Reshaping a nanobody against a ribonuclease P protein

The surface covered by the starting nanobody took in a lysine- and arginine-rich N-terminal tail, neighboring strands and the end of the C-terminal helix. It belongs to the protein component of ribonuclease P from Gammaproteobacteria.

Target sequence: MRNPKKKNPNLTKLFSCKSFRVLKKDNGDGFEVSISKKYFKLAVDRNKIKRRIKEIIRKNGYSDFLSNGFVFSVFRPFAELSYENANKEIQEAIEEIKKIS

Starting nanobody: QVKLQESGGGLVQPGGSLRLSCASSVPISSFDLMGWYRQAPGKQRELVAGIYSSGLTGYADSVKGRFTISRDDAKNTVFLQMNSLTTEDTAVYYCNARDFLDGSMENYWGQGTQVTVSS

Folding the sequences together gives this model.
């Protein structure tokens, strides 16, 4: 049985994988990394994840994704990724989103 | 089970137009993203156009200005209006639907419809 999606009028899902989801605020600006304190209890770990995501985006020339209302919602498997694999997954996600944006 | 069925393909002369339809067996409001892909013989399948549940759309550079994707939730159908067709648009066109779940993404594909642009 398949249910209709509940729409958040201010937030559009753009991409999802095992490690994270990318969303966009309709009229938002800025950039956000959403990390559950339930699964990532130490602030140092959450800040490391935020810094890693921002660095990868900036290094690969995707700086437009550090504004315009993008949100990275991080799932628990992200913490187990090496820098190289996180870089690859984020690049793949952004390239898929760019094809449709 | 989810089923997507394309229609509206055919033979058309260069400069002509076609409108493709993708009918879904489930409400299209249940998907996060629907779109059209195409595959020419010997080439990789490529994105043509996509439409998010919010109504946000995007297009491949090769079709911008010529193709328009739209959706009609009441008819459970996504459309691709194709104008100013060229022989480079000849391909099988596939409907795709995606769910962006927590920790995964699910894809659903139609069987495809042939579009042939030939003088």
């Amino acid at each position: 049985m398949r249910n209709p999606k509940k729409k958040n009028p201010n937030l559009t899902k753009l991409f999802s994988c095992k490690s994270f989801r990318v969303l966009k605020k309709d009229n938002g600006d800025g950039f956000e990394v959403s990390i559950s304190k339930k699964y990532f209890k130490l602030a140092v770990d959450r800040n490391k994840i935020k810094r890693r995501i921002k660095e990868i985006i900036r290094k690969n020339g995707y700086s437009d994704f550090l504004s315009n209302g993008f949100v990275f919602s991080v799932f628990r498997p992200f913490a187990e990724l090496s820098y190289e694999n996180a870089n690859k997954e984020i690049q793949e996600a952004i390239e898929e989103i760019k094809k449709i944006s | 089970q989810v089923k997507l069925q394309e229609s509206g393909g055919g033979l058309v002369q260069p400069g002509g137009s076609l409108r493709l339809s993708c009918a879904s067996s489930v409400p299209i409001s249940s998907f996060d993203l629907m779109g059209w892909y195409r595959q020419a013989p010997g080439k990789q399948r490529e994105l043509v156009a996509g439409i998010y549940s919010s109504g946000l759309t995007g297009y491949a550079d090769s079709v911008k200005g010529r193709f328009t994707i739209s959706r009609d939730d009441a008819k459970n159908t996504v459309f691709l209006q194709m104008n100013s067709l060229t022989t480079e648009d000849t391909a099988v066109y596939y409907c795709n639907a995606r769910d962006f779940l927590d920790g995964s993404m699910e894809n659903y594909w139609g069987q495809g419809t042939q579009v042939t642009v030939s003088s």

All structures and outcomes here come from computer predictions, not from experiments. Residues are numbered sequentially along each chain, without an antibody scheme, and belong to the nanobody unless marked as the target's. Each step modified the current lead, initially the starting design, and was compared with it.

The first step, D32L+S53D+Y108D, sent computed binding sharply down, and the complex could not be modelled reliably. D32 in CDR1 had formed a salt bridge with target K5 and lain against target K13, whereas S53 and Y108 only grazed the tail. Losing a negative charge between lysines was a plausible cause.

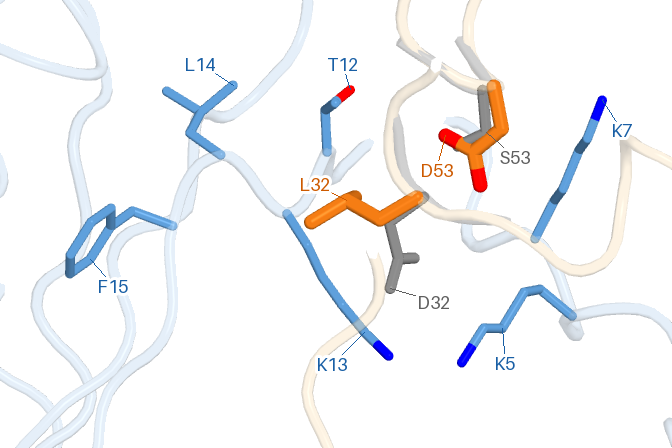
D32L+S53D on the earlier pose near target K5, K7 and K13, with old side chains gray, new ones orange and target residues blue. Here and below, any dashes link polar atoms that lie close in one sampled model; only those that persist from model to model count as bonds in the text.

With D32Q alone, predicted affinity fell steeply, again without a dependable structure. Glutamine can hydrogen-bond but, like leucine, is uncharged, suggesting that this lysine-rich patch favored the carboxylate.

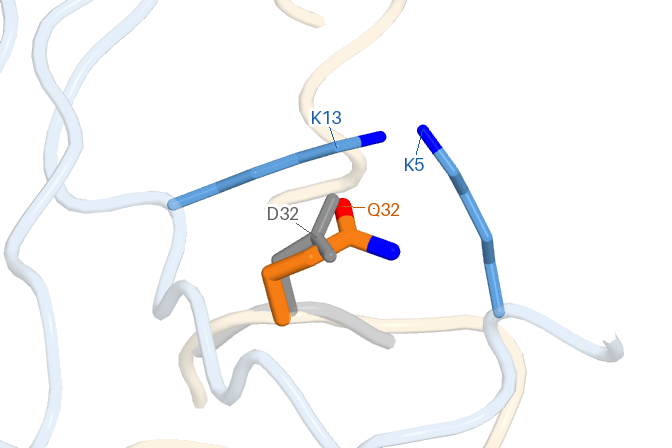
D32Q beside target K5 and K13.

L33I+S54L scored far below the current lead and left the binding position uncertain. L33 had rested against target I100, and S54 in CDR2 had hydrogen-bonded to target T12. Isoleucine branches closer to the backbone and leucine lacks a hydroxyl, so either could have disturbed the fit.

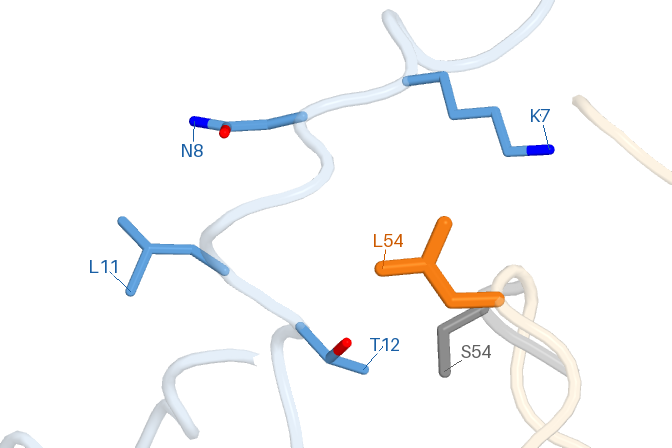
S54L near target K7, L11 and T12.

D102E, in CDR3, increased predicted affinity and became the current lead. Aspartate had formed a salt bridge with target R21, while the longer glutamate lay against target F75 instead. Its extra methylene may have suited the aromatic ring. Still, hydrogen bonds from S29, S54 and L101 also disappeared, so the contacts did not fully explain the gain.

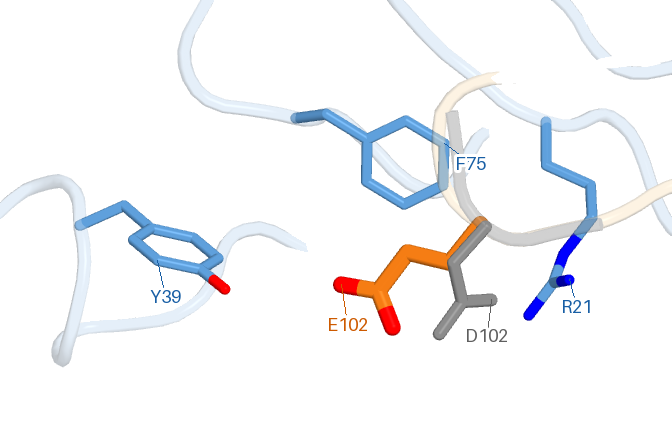
D102E among target R21, Y39 and F75.

Computed binding dropped heavily with G58L+G103D+M105E, which yielded no trustworthy complex. G58 had skimmed the target's C-terminus, G103 the region around target K18, and M105 target S16. Replacing glycines adds bulk and restricts the backbone, which may have prevented a close approach.

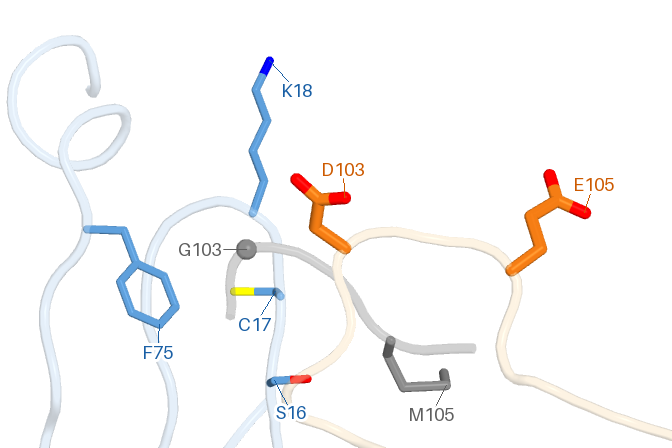
G103D+M105E on the earlier pose near target S16, K18 and F75.

S54Y+E102D was a much poorer predicted binder. Y54 left target T12 to lie against target K7 and hydrogen-bond to the backbone of target K6, while Y52 lost its bond to target L14. D102 recovered the salt bridge with target R21, but aspartate had already been the less favorable choice here, so tyrosine could not take all the blame.

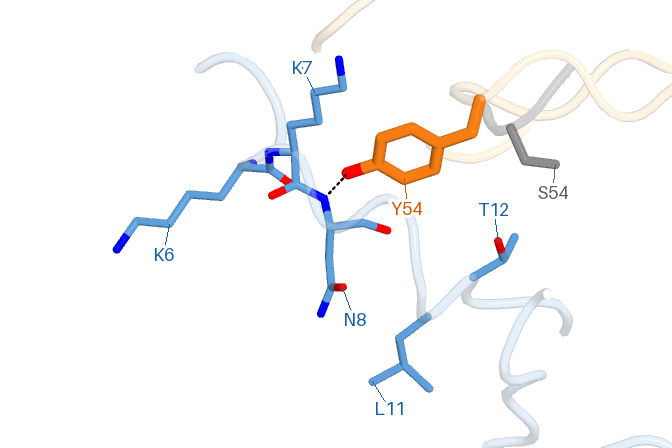
S54Y near target K6, K7 and T12.

F31L left predicted affinity essentially unchanged and was not kept. The CDR1 phenylalanine had leaned on target R2, and leucine only brushed R2 and K5 of the target. The ring apparently contributed little.

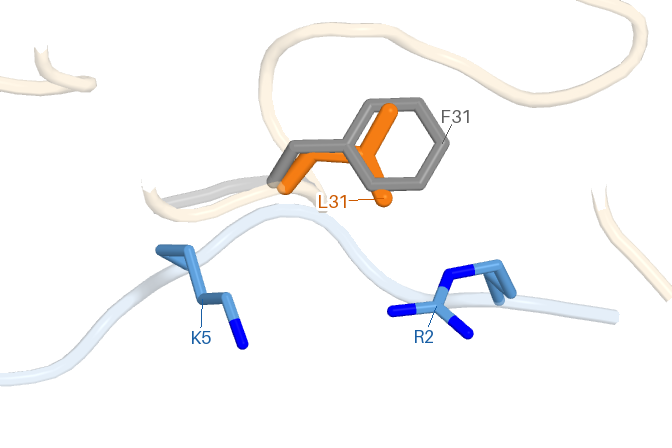
F31L beside target R2 and K5.

F31L+L101P+M105Q scored above the current lead and replaced it. In CDR3, Q105 hydrogen-bonded to the backbone of target S16, which methionine had scarcely reached. P101 kept its predecessor's backbone bond to that serine and may have stiffened the loop. S54 also regained its bond to target T12. Since F31L alone had been neutral, the CDR3 substitutions were the likelier contributors, though their effects could not be separated.

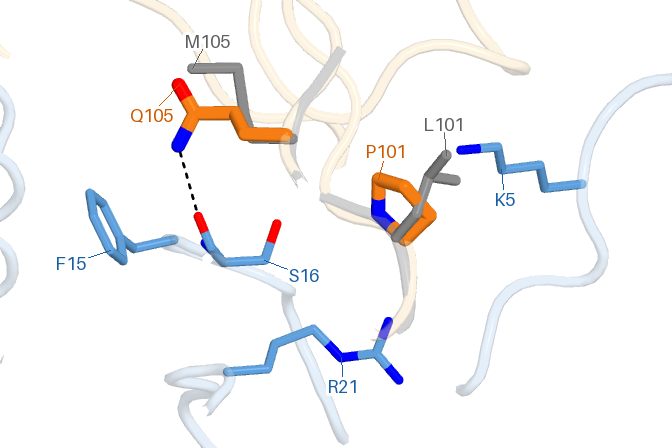
L101P+M105Q near target F15, S16 and R21.

Predicted affinity decreased greatly with S30A+Y52G. Y52 in CDR2 had nestled against target T12, L14 and I100 and hydrogen-bonded to the backbone of that L14. Glycine kept almost none of this, and G58 and Q105 lost their hydrogen bonds too. A30 loosened the contact with target R2, but removing the large ring was probably the greater cost.

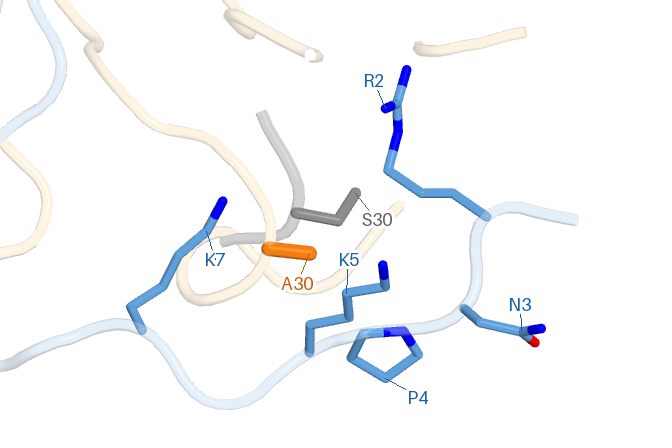
S30A beside target R2, P4 and K7.

For Y52N+D99L+F100T, computed binding went far down and no credible arrangement emerged. F100 had covered the target strand from K13 to S16, and D99 had paired with the charge of target R2. Neither asparagine nor threonine offers an aromatic ring's broad surface, so the variant probably lost much of its packing.

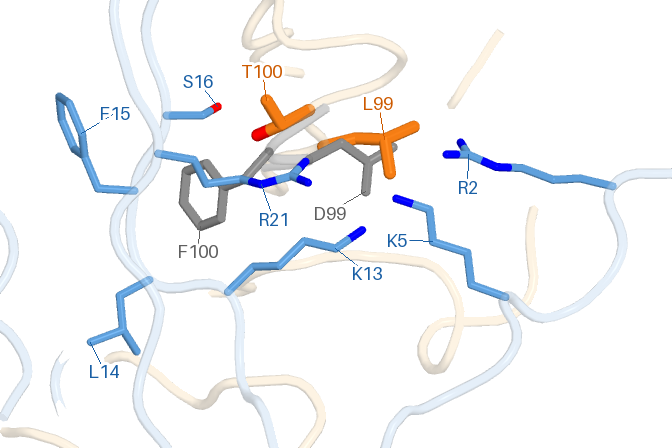
D99L+F100T on the earlier pose near target R2 and K13 through S16.

P27Q+S30W+L33Y scored below the current lead. Position 27 made no lasting contact either way, while W30 spread over target R2, N3 and P4. Y33 still met target I100, but the backbone hydrogen bond between G58 and that isoleucine vanished. The larger ring may have crowded the helix end, and extra tail contact did not compensate.

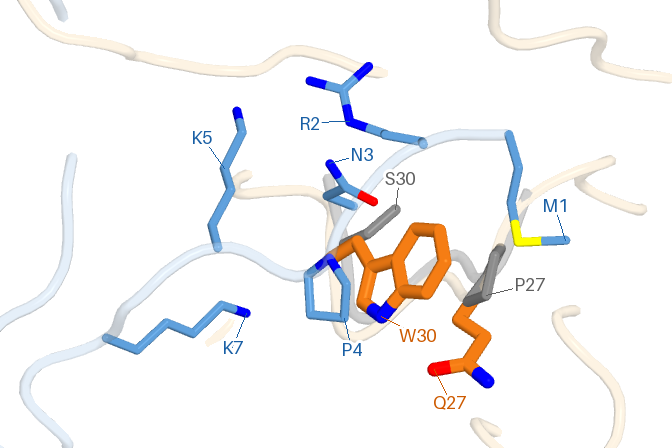
P27Q+S30W near target R2, N3 and P4.

V26W+G58R brought a large fall in predicted affinity. W26 added target P4 to valine's contact with target R2. R58 leaned on target I100 without glycine's backbone hydrogen bond, while L33 and L47 lost contacts with the same helix. As with leucine earlier, a side chain at position 58 may have been hard to accommodate.

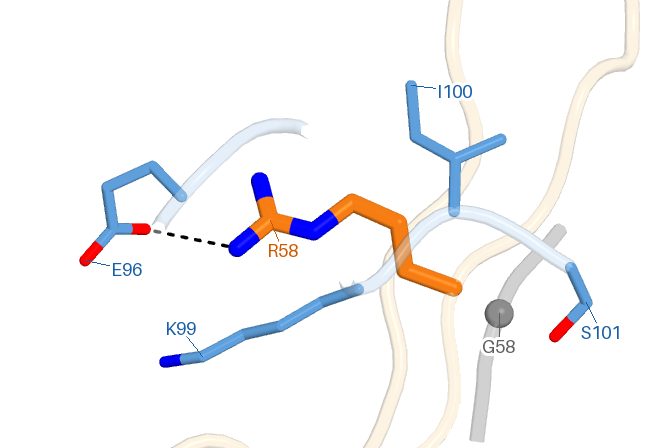
G58R near target K99, I100 and S101.

Y52F+S53E+E102F also ranked as a far poorer predicted binder. F52 retained tyrosine's packing but, lacking the hydroxyl, lost the bond to the backbone of target L14. E53 remained marginal to target K7, and F102 met target F75 as glutamate had. The missing hydrogen bond was a reasonable suspect, although this step did not isolate it.

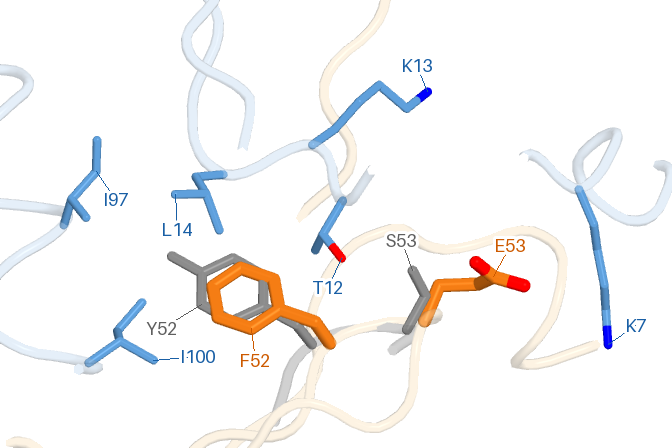
Y52F+S53E near target K7, T12, L14 and I100.

With L31I+Y59W+G103D, computed binding went down markedly. I31 made no stable contact and W59 only grazed the target helix. D103 lay against target K18 and F75 and formed a backbone hydrogen bond with that lysine, but Q105 lost its bond to target S16. Both variants carrying G103D had fared badly, hinting that CDR3 preferred glycine here.

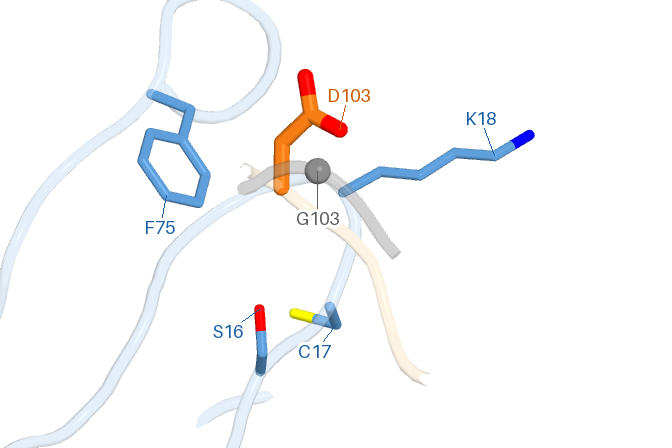
G103D near target S16, K18 and F75.

S53W+D99T cut predicted affinity severely, leaving no reliable model of the complex. Threonine removed the charge that had paired with target R2. Tryptophan put a bulky ring between Y52 and S54, where serine had just brushed target K7, and may have disrupted CDR2.

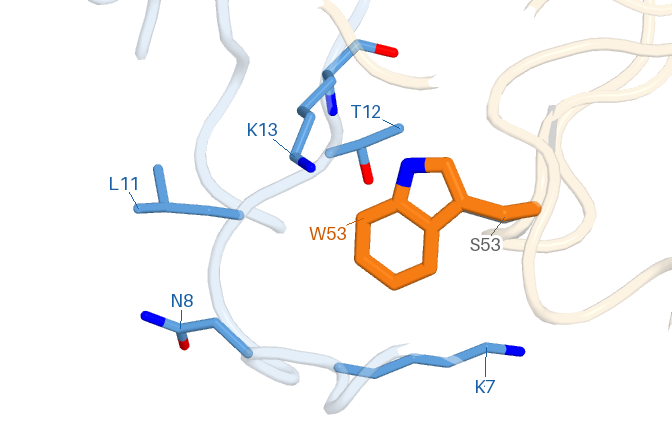
S53W on the earlier pose near target K7, T12 and K13.

Predicted affinity rose with T57R+D99V, which became the current lead. R57, like threonine, only skimmed target I100. V99 gave up the salt bridge with target R2 and lightly touched target S16. The contacts did not explain the gain, but they indicated that this bridge was dispensable, so its loss alone was unlikely to explain the earlier declines with D99L and D99T.

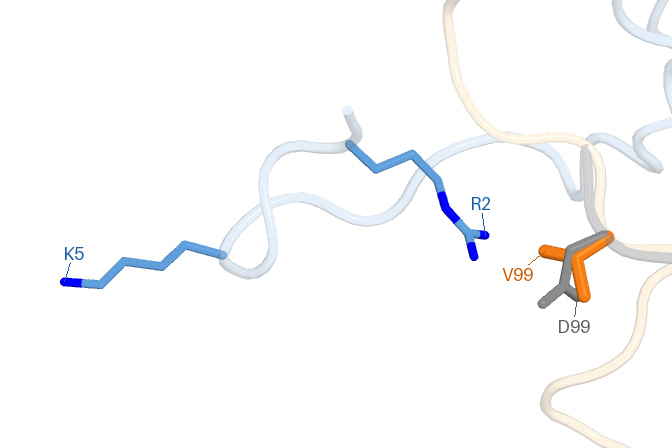
D99V with target R2 and K5.

That variant was the best overall, carrying F31L+T57R+D99V+L101P+D102E+M105Q. Its predicted affinity was far above that of the starting design, and its interface was modelled with confidence.

Final nanobody: QVKLQESGGGLVQPGGSLRLSCASSVPISSLDLMGWYRQAPGKQRELVAGIYSSGLRGYADSVKGRFTISRDDAKNTVFLQMNSLTTEDTAVYYCNARVFPEGSQENYWGQGTQVTVSS

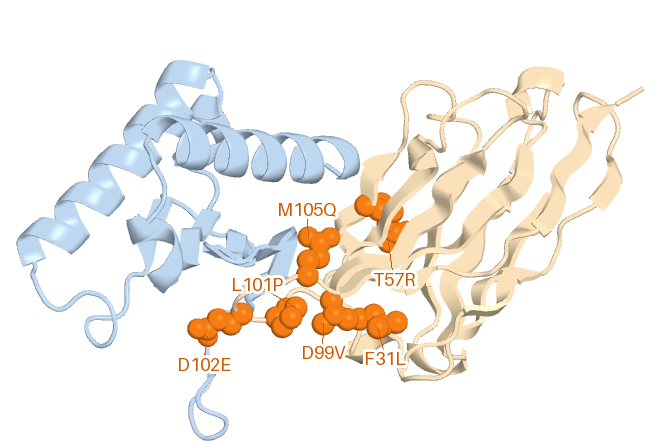
The final complex, with the target pale blue, the nanobody pale orange and side chains that differ from the start as orange spheres.

The predictions favored a binder centered on the target's strand from T12 to S16 and the end of its C-terminal helix. The strand suited aromatic side chains, with tyrosine at 52 supplying both packing and a hydrogen bond, and phenylalanine at 100 lying along it. Around these, the preferred residues were a small hydroxyl-bearing serine at 54, aspartate at 32 near target K13, and glutamate rather than aspartate at 102 beside target F75. Target S16 was held by the backbones of P101 and S104 and by the polar Q105. At the helix, leucines at 33 and 47 provided nonpolar contact, glycine at 58 allowed a backbone bond to target I100, and R98 paired with target E96.

The predictions argued most directly against neutralizing D32. With less certainty, because the substitutions came in groups, they disfavored shrinking Y52 or F100, removing the Y52 hydroxyl, enlarging S53 or S54, and replacing G58 or G103. Added bulk against the target's tail brought no evident benefit, and the best predicted binder kept no steady contact with it.